Mutating a nanobody against monooxygenase AacuO

The target was monooxygenase AacuO from Aspergillus aculeatus: MTAPASTQAATLKRFISAWEKWDAQEWISTFSDDFQQVTLPHSLSVPVRTRKEVEIVLPALVATVKSYQLQIHHVIHDPDNNKAVVYAASTGKLPWGDWNLEYAAFLTFTDDGGKVARLEEMLDTAFLQDFGPKFGKYLEENGGPVAVAAGGKQDLRSEA

The starting nanobody, numbered sequentially rather than by an antibody scheme, was: DVQLVESGGGLVQAGGSLRLSCAASGFTFSKYHMYWGRQAPGKGREWVSGISKNSDITAYASSVKGRFTISRDNAKNTLYLQMNNLKPEDTALYYCARLAFEGFNYRIYWGQGTQVTVSS

The predicted pose of the binder on its target:
């Protein structure tokens, strides 16, 4: 089943807008309930992530990468197959260095076209293999992903 | 094997208070950061609050900051959420959670949840 191209285009626009704003909640609002995130190439052996997992980790990622800038090179929309591809690169700052990542983001829309059901990202493997362990360590040292997402190390009310 | 059991939910009028508890078993509670999340009807799940394993770092979603207080008692393997000045928009199923990261892999263990309903 396929949705009208205009419905998919509106969803794609919301997805790209949230990505450009670097706003985790707005971005997650474009995902379906059964959303899956796939990291490519398959040789990285990164498990498929569910929406529930993304809801915890994506806000932490957004909080960790400062001065985020997205440069979109190409957008290809294949409405007859409920698909789109966004080729892009982004830059930013990490607590331990520079964020510099290039992607081809493959989107599959829901049957009604109102949400993104699947995001498959072909990523720079050298960057990701370096980034992943450092991000995990950063999260652990800073109280976990929820604390990092809030941008705070301590609640002001808990000062003694 | 990991079990998280929430309690303390109920029906309360706007402006009221509730204290949620999460009893943890099947793991060494004191070695993990712990979290509260919630899911309102027709909405996605959102995080609410988190606390570090030693309680030295706490964090809150902006919508609850100043009204909710997370705490833990590692001797009793229990996580708490004190919720004050409750609003109808706080109505949700509340879950406690444990996360662990290892490289690119992570696992989330959620409890079954406890219902909080705030009437206007």
């Amino acid at each position: 089943m396929t949705a009208p191209a205009s419905t998919q285009a509106a969803t794609l626009k919301r997805f790209i807008s949230a990505w450009e704003k670097w706003d985790a909640q707005e971005w997650i609002s474009t995902f379906s309930d059964d959303f899956q995130q796939v990291t490519l190439p398959h040789s990285l052996s990164v498990p498929v992530r569910t929406r529930k997992e993304v809801e915890i980790v994506l806000p932490a990622l957004v909080a960790t990468v400062k001065s985020y800038q997205l440069q979109i090179h190409h957008v290809i929309h294949d409405p007859d197959n409920n698909k789109a591809v966004v080729y892009a690169a982004s830059t930013g700052k990490l607590p331990w260095g520079d964020w510099n990542l290039e992607y081809a983001a493959f989107l599959t829309f829901t049957d009604d076209g109102g949400k993104v059901a699947r995001l498959e990202e072909m990523l720079d493997t050298a960057f990701l293999q370096d980034f992943g362990p450092k991000f995990g360590k950063y999260l652990e040292e800073n109280g976990g992903p929820v604390a990092v997402a809030a941008g705070g190390k301590q609640d002001l009310r808990s000062e003694a | 094997d990991v079990q998280l059991v929430e309690s303390g939910g109920g029906l309360v009028q706007a402006g009221g208070s509730l204290r949620l508890s999460c009893a943890a078993s099947g793991f060494t509670f004191s070695k993990y950061h712990m979290y509260w999340g919630r899911q309102a009807p027709g909405k996605g799940r959102e995080w609410v609050s988190g606390i570090s394993k030693n309680s030295d770092i706490t964090a809150y979603a902006s919508s609850v900051k100043g009204r909710f207080t997370i705490s833990r008692d590692n001797a009793k393997n229990t996580l708490y959420l004190q919720m004050n000045n409750l609003k109808p928009e706080d109505t949700a199923l509340y879950y406690c959670a444990r996360l662990a990261f290892e490289g690119f892999n992570y696992r989330i263990y959620w409890g079954q949840g406890t219902q909080v309903t705030v009437s206007s």

Every structure and every effect on binding below was a computational prediction, not a measurement.

The first variant combined H33N in CDR1 with F101V, F104Y and Y106K in CDR3. The binder's H33 had hydrogen-bonded to the backbone of target E140, while the three CDR3 rings covered target residues including V46, V57, L128 and L139. Against the starting baseline, the predicted advantage went to the baseline. The variant could not be placed reliably, so its contacts were unknown, though trading rings for valine and a charged lysine may have cost hydrophobic burial.

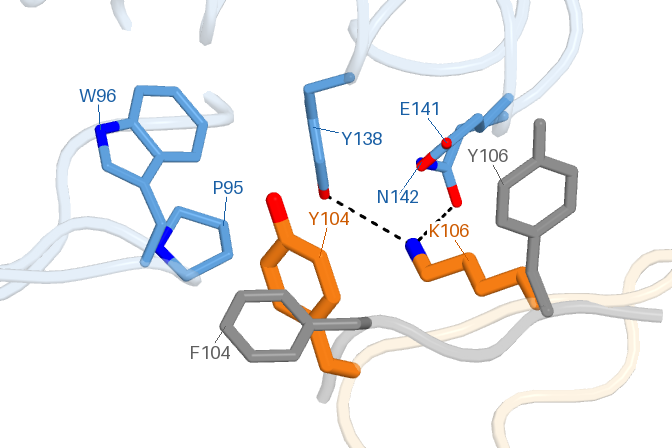
F104Y and Y106K (old side chains gray, new orange) near target P95, W96, Y138, E141 and N142 (blue), with the old binder overlaid on the new pose. Each close-up shows one of several predicted models, with close polar atoms joined by dashes; a bond that most other predictions lack is treated as absent in the text.

The next variant carried F29L, H33Y, F104W and Y106F. Binder F29 had no lasting contact, H33 met target E140 and G143, F104 lay against target V46, L128 and G132, and Y106 against target R49, E53 and V57. With these installed, the nanobody was predicted to be a far superior binder, and it became the baseline. W104 kept a backbone hydrogen bond to target R49 and extended to target L61, F131 and F135. F106 met target V57, F135 and L139, Y33 covered target E140, G143 and G144, and L29 stayed out of contact. The larger indole and the hydroxyl-free phenyl ring probably suited this nonpolar patch, although no single mutation could be credited.

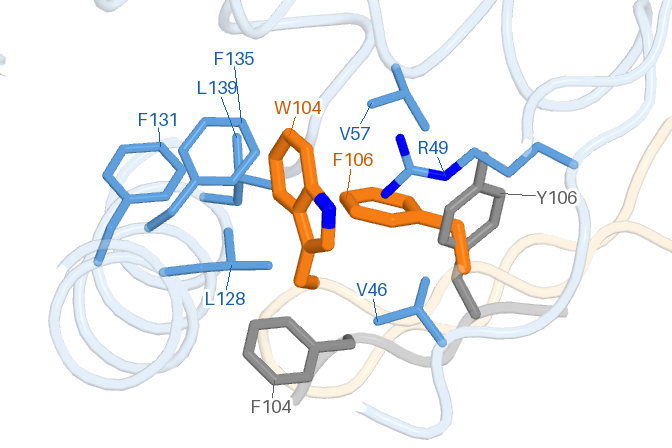
F104W and Y106F among target V46, R49, V57, L128, F131, F135 and L139.

D56Y, A59I and W104I followed. In CDR2, D56 had grazed the target's tail and A59 had touched target V146 and A147, while W104 occupied the nonpolar patch. As a result of these mutations, predicted affinity decreased. Y56 remained peripheral and I59 added target D155, but I104 lost target L61 and F135. Isoleucine is hydrophobic, yet it was probably too small to span the same surface.

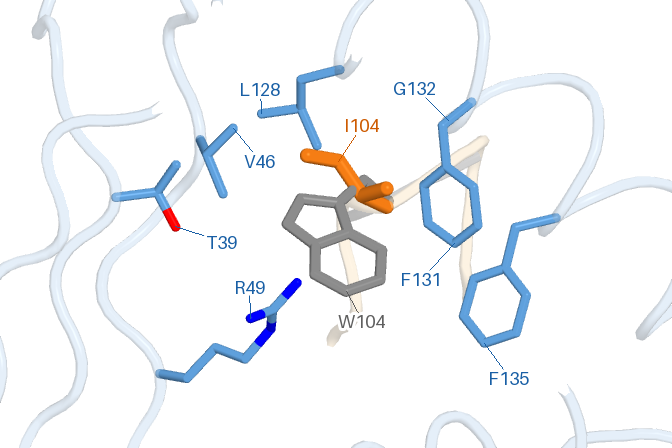
W104I beside target V46, R49, L128, F131, G132 and F135.

Another variant joined S55G and E102R, at positions with little or no target contact, to W104F in the same patch. For this binder, the combination hindered modelled binding. G55 only brushed the target's tail and R102 found no steady partner. F104 held target R49, F131 and F135 but lost V46, L61 and L128, suggesting that one ring could not cover what tryptophan's two had.

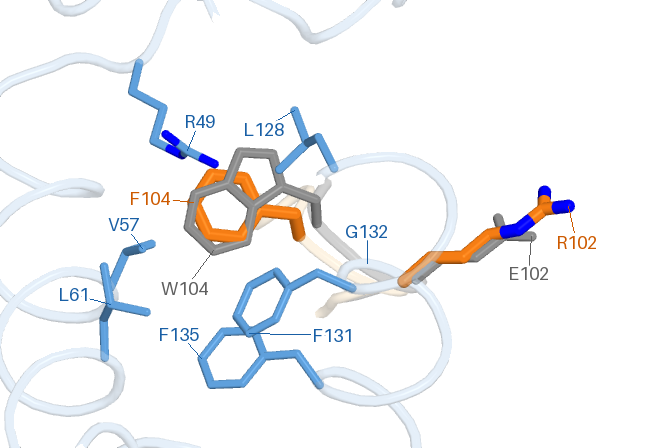
W104F and E102R with target R49, V57, L61, L128, F131 and F135.

Next came S52N and K53R in CDR2 and I108L in CDR3. Binder S52 had rested on target G143, K53 had just reached target E140, and I108 had touched target E53. In the modelled complex, the variant bound more favorably than the baseline and replaced it. N52 kept its contact, R53 formed a salt bridge with target E140, and L108 added target K52 and a backbone hydrogen bond to target E53. Arginine's reach and leucine's different branching may each have helped secure the edges of the site.

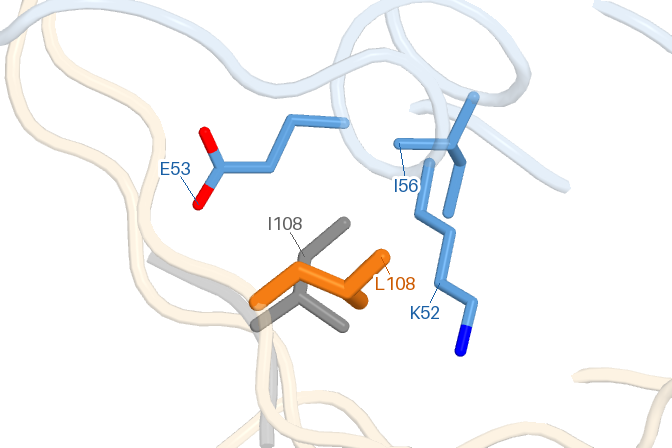
I108L beside target K52, E53 and I56.

R53K, D56G, E102D and F106A were then tried together. Binder R53 had paired with target E140 and F106 had contacted target V57, F135 and L139, while the other two lacked steady partners. The computed result was equivalent to the baseline, which was retained. K53 lost the salt bridge, A106 touched only target E53, and G56 and D102 made glancing contacts. The binder also shifted, bringing framework W47 against target E55 and I56, which may have offset the missing ring.

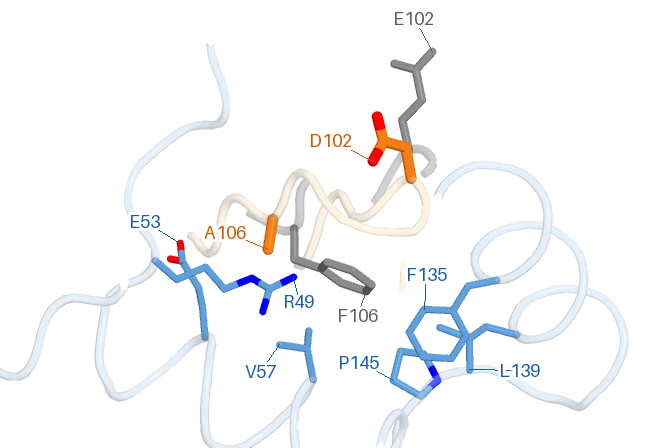
F106A and E102D with target R49, E53, V57, F135, L139 and P145.

The following variant carried Y33L, R53K, S55G and F101L. In this baseline, Y33 had hydrogen-bonded to target E140, also R53's partner, and covered target G143 and G144. Binder S55 was free, and F101 lay on target G136, L139 and P145. The predicted advantage went to the baseline by a wide margin. In a shifted pose, K53 kept the salt bridge, but L33 only skimmed the glycines and L101 touched just target L139 and E140. Flat rings probably fitted this glycine-rich stretch, with its accessible backbone, better than branched leucines.

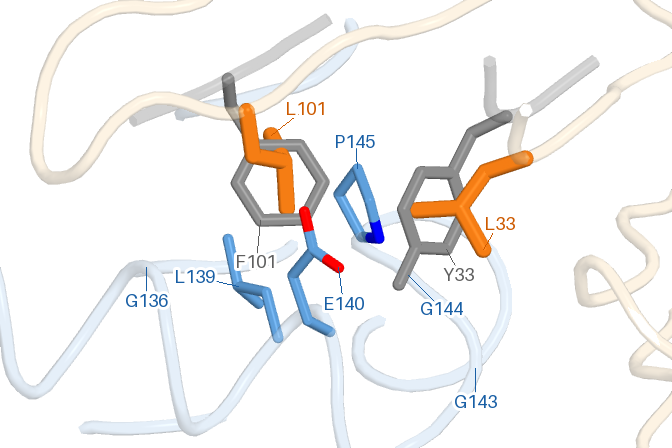
F101L and Y33L with target G136, L139, E140, G143, G144 and P145.

S30G and K31D in CDR1 and A100S in CDR3 altered residues with no sustained target contact. With them installed, the nanobody was predicted to be an about equivalent binder, and the baseline stood. The new residues did not engage the target either, which probably explained why even a charge reversal was tolerated.

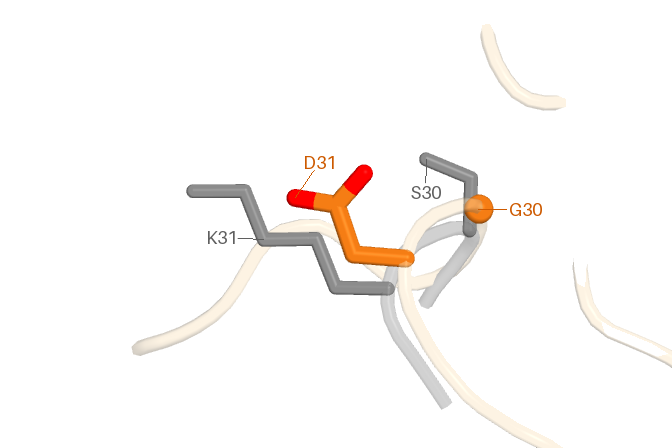
S30G and K31D, with no target residue near enough to draw.

G103K, W104V and F106Y all fell in CDR3. Binder G103 had skimmed the target helix from G132 to G136, beside the patch held by W104 and F106. As a result of these mutations, predicted affinity decreased sharply. No dependable pose emerged. Valine may have left the patch underfilled, or lysine may have crowded the helix, but the causes could not be separated.

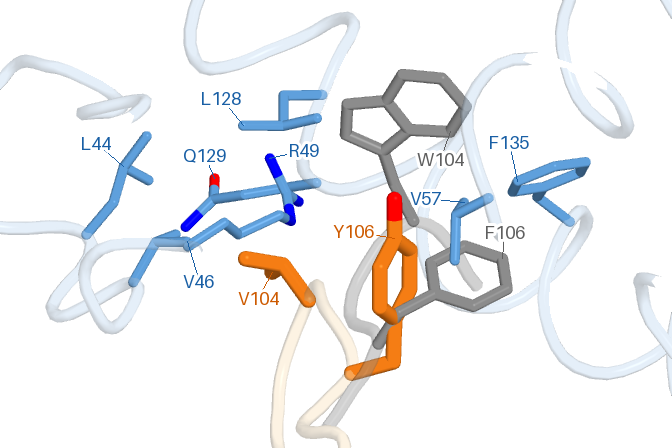
W104V and F106Y near target V46, R49, V57, L128 and F135, with the old binder overlaid on the new pose.

S30G, S55G and E102S changed a residue in each CDR, none in steady contact with the target. For this binder, they slightly helped predicted binding, and the variant became the baseline. The new residues also lacked partners. Elsewhere, binder W47 gained target I56 and W104 gained target V57, while framework R45 lost both a salt bridge to target E55 and a like-charge approach to target R51. These mixed changes did not clearly explain the small gain.

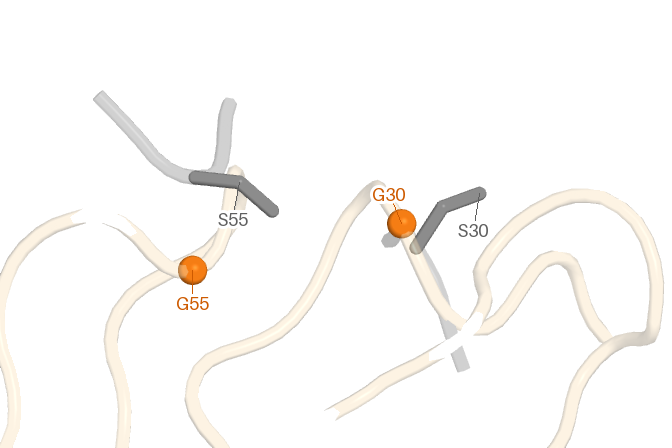
S55G and S30G, with no target residue within drawing range.

Y33F, R53K, W104F and F106Y made conservative swaps at the two partners of target E140 and the two rings on the nonpolar patch. In the modelled complex, this variant bound far less favorably than the baseline. K53 kept its salt bridge, but F33 lacked the hydroxyl to hydrogen-bond with target E140. F104 lost target V57, L61, F131 and F135, and Y106 exchanged target L139 for R49. Reduced burial and the missing hydrogen bond plausibly added up.

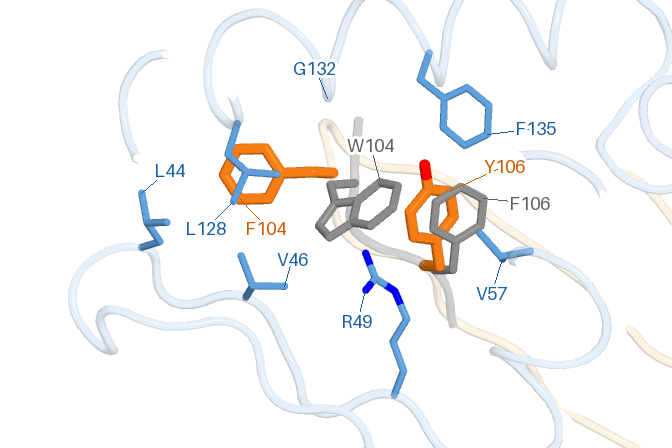
W104F and F106Y among target L44, V46, R49, V57, L128, G132 and F135.

Y33I, A100S and F106A came next. Binder Y33 had engaged target E140, G143 and G144, A100 had no steady partner, and F106 had covered target V57, F135 and L139. The computed result was far worse than the baseline, with no trustworthy pose. Because A100S and F106A had each appeared in a tied variant, suspicion fell on Y33I, or on removing both rings at once.

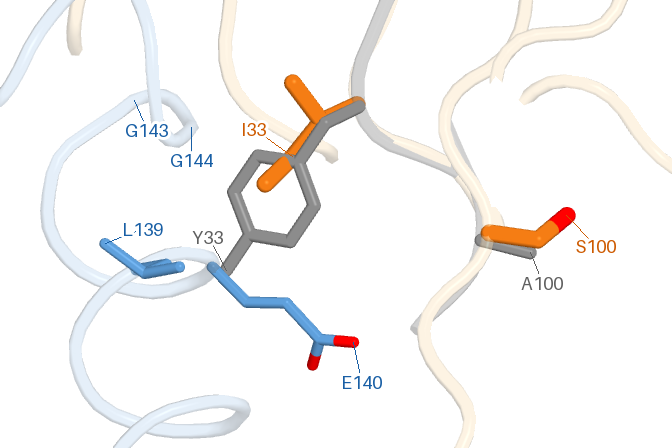
Y33I and A100S near target L139, E140, G143 and G144, with the old binder overlaid on the new pose.

W104V, N105L and R107H changed the tryptophan on the patch and two neighbors that had leaned on target P47. The predicted advantage lay heavily with the baseline, and the variant's placement was too uncertain to read contacts from. Both variants containing W104V had now behaved this way, consistent with a need for bulk there, though neither tested it alone.

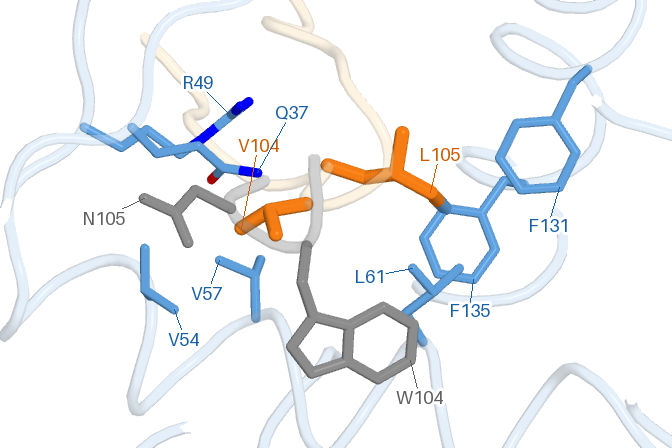
W104V and N105L near target R49, V57, L61, F131 and F135, with the old binder overlaid on the new pose.

Another variant paired I57T, T58H and A59L in CDR2 with L99I in CDR3. Binder I57 and T58 had only grazed the target, while A59 touched target V146 and L99 touched target P145. With these installed, the nanobody was predicted to be a far inferior binder. I99 added target I56, and the CDR2 residues met L156, S158 and E159 in the target's tail, with L59 leaving target V146. The contacts did not readily explain so large a drop, although a possibly flexible tail may have offered little in return.

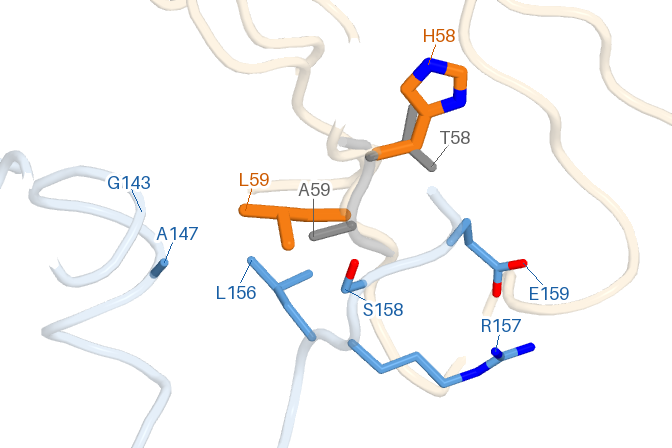
A59L and T58H near target A147, L156, R157, S158 and E159, with the old binder overlaid on the new pose.

R53K, W104F and F106Y revisited the salt bridge to target E140 and the rings on the nonpolar patch, this time leaving binder Y33 intact. As a result, predicted affinity decreased. K53 kept the bridge, but F104 again lost target V57, L61, F131 and F135, and Y106 exchanged target F135 for E53, probably leaving the patch less well buried. The drop was milder than when Y33F accompanied the same mutations, suggesting that the hydroxyl of Y33 mattered.

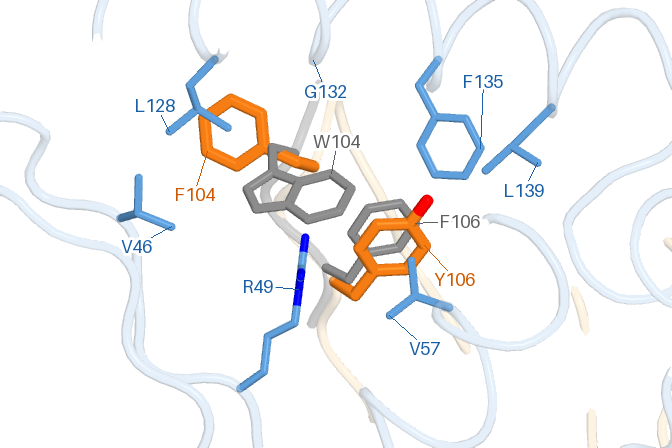
W104F and F106Y among target V46, R49, V57, L128, G132, F135 and L139.

The best design overall carried F29L, S30G, H33Y, S52N, K53R, S55G, E102S, F104W, Y106F and I108L. It was predicted to bind far better than the start, with moderate confidence in its interface. Its sequence was: DVQLVESGGGLVQAGGSLRLSCAASGFTLGKYYMYWGRQAPGKGREWVSGINRNGDITAYASSVKGRFTISRDNAKNTLYLQMNNLKPEDTALYYCARLAFSGWNFRLYWGQGTQVTVSS

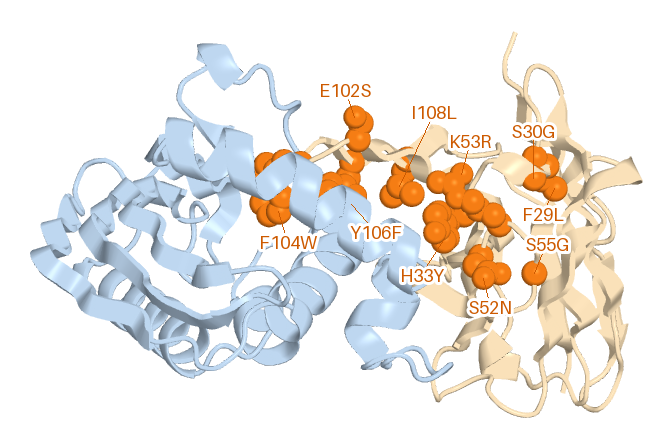
The final complex, with the target pale blue, the binder pale orange and side chains that differ from the start as orange spheres.

The predictions favored a broad aromatic surface in CDR3, above all tryptophan at binder position 104, spanning target V46, V57, L61, L128, F131 and F135. Every variant that replaced it fared worse, though always with other mutations present. Beside it they favored phenylalanine at 106, less strictly, since alanine was tolerated once in a shifted pose. Over the target stretch from G136 to P145 they favored rings at binder positions 33 and 101, with tyrosine at 33 offering a hydroxyl to target E140. Binder R53, pairing with that glutamate, and L108, against the target helix bearing K52, E53 and I56, were favored as part of one combination. Mutations away from the contacts made little predicted difference. The changes to avoid, on this evidence, were shrinking binder W104, stripping the hydroxyl from Y33, swapping the rings at 33 and 101 for smaller side chains, and rebuilding positions 57 to 59 together with 99.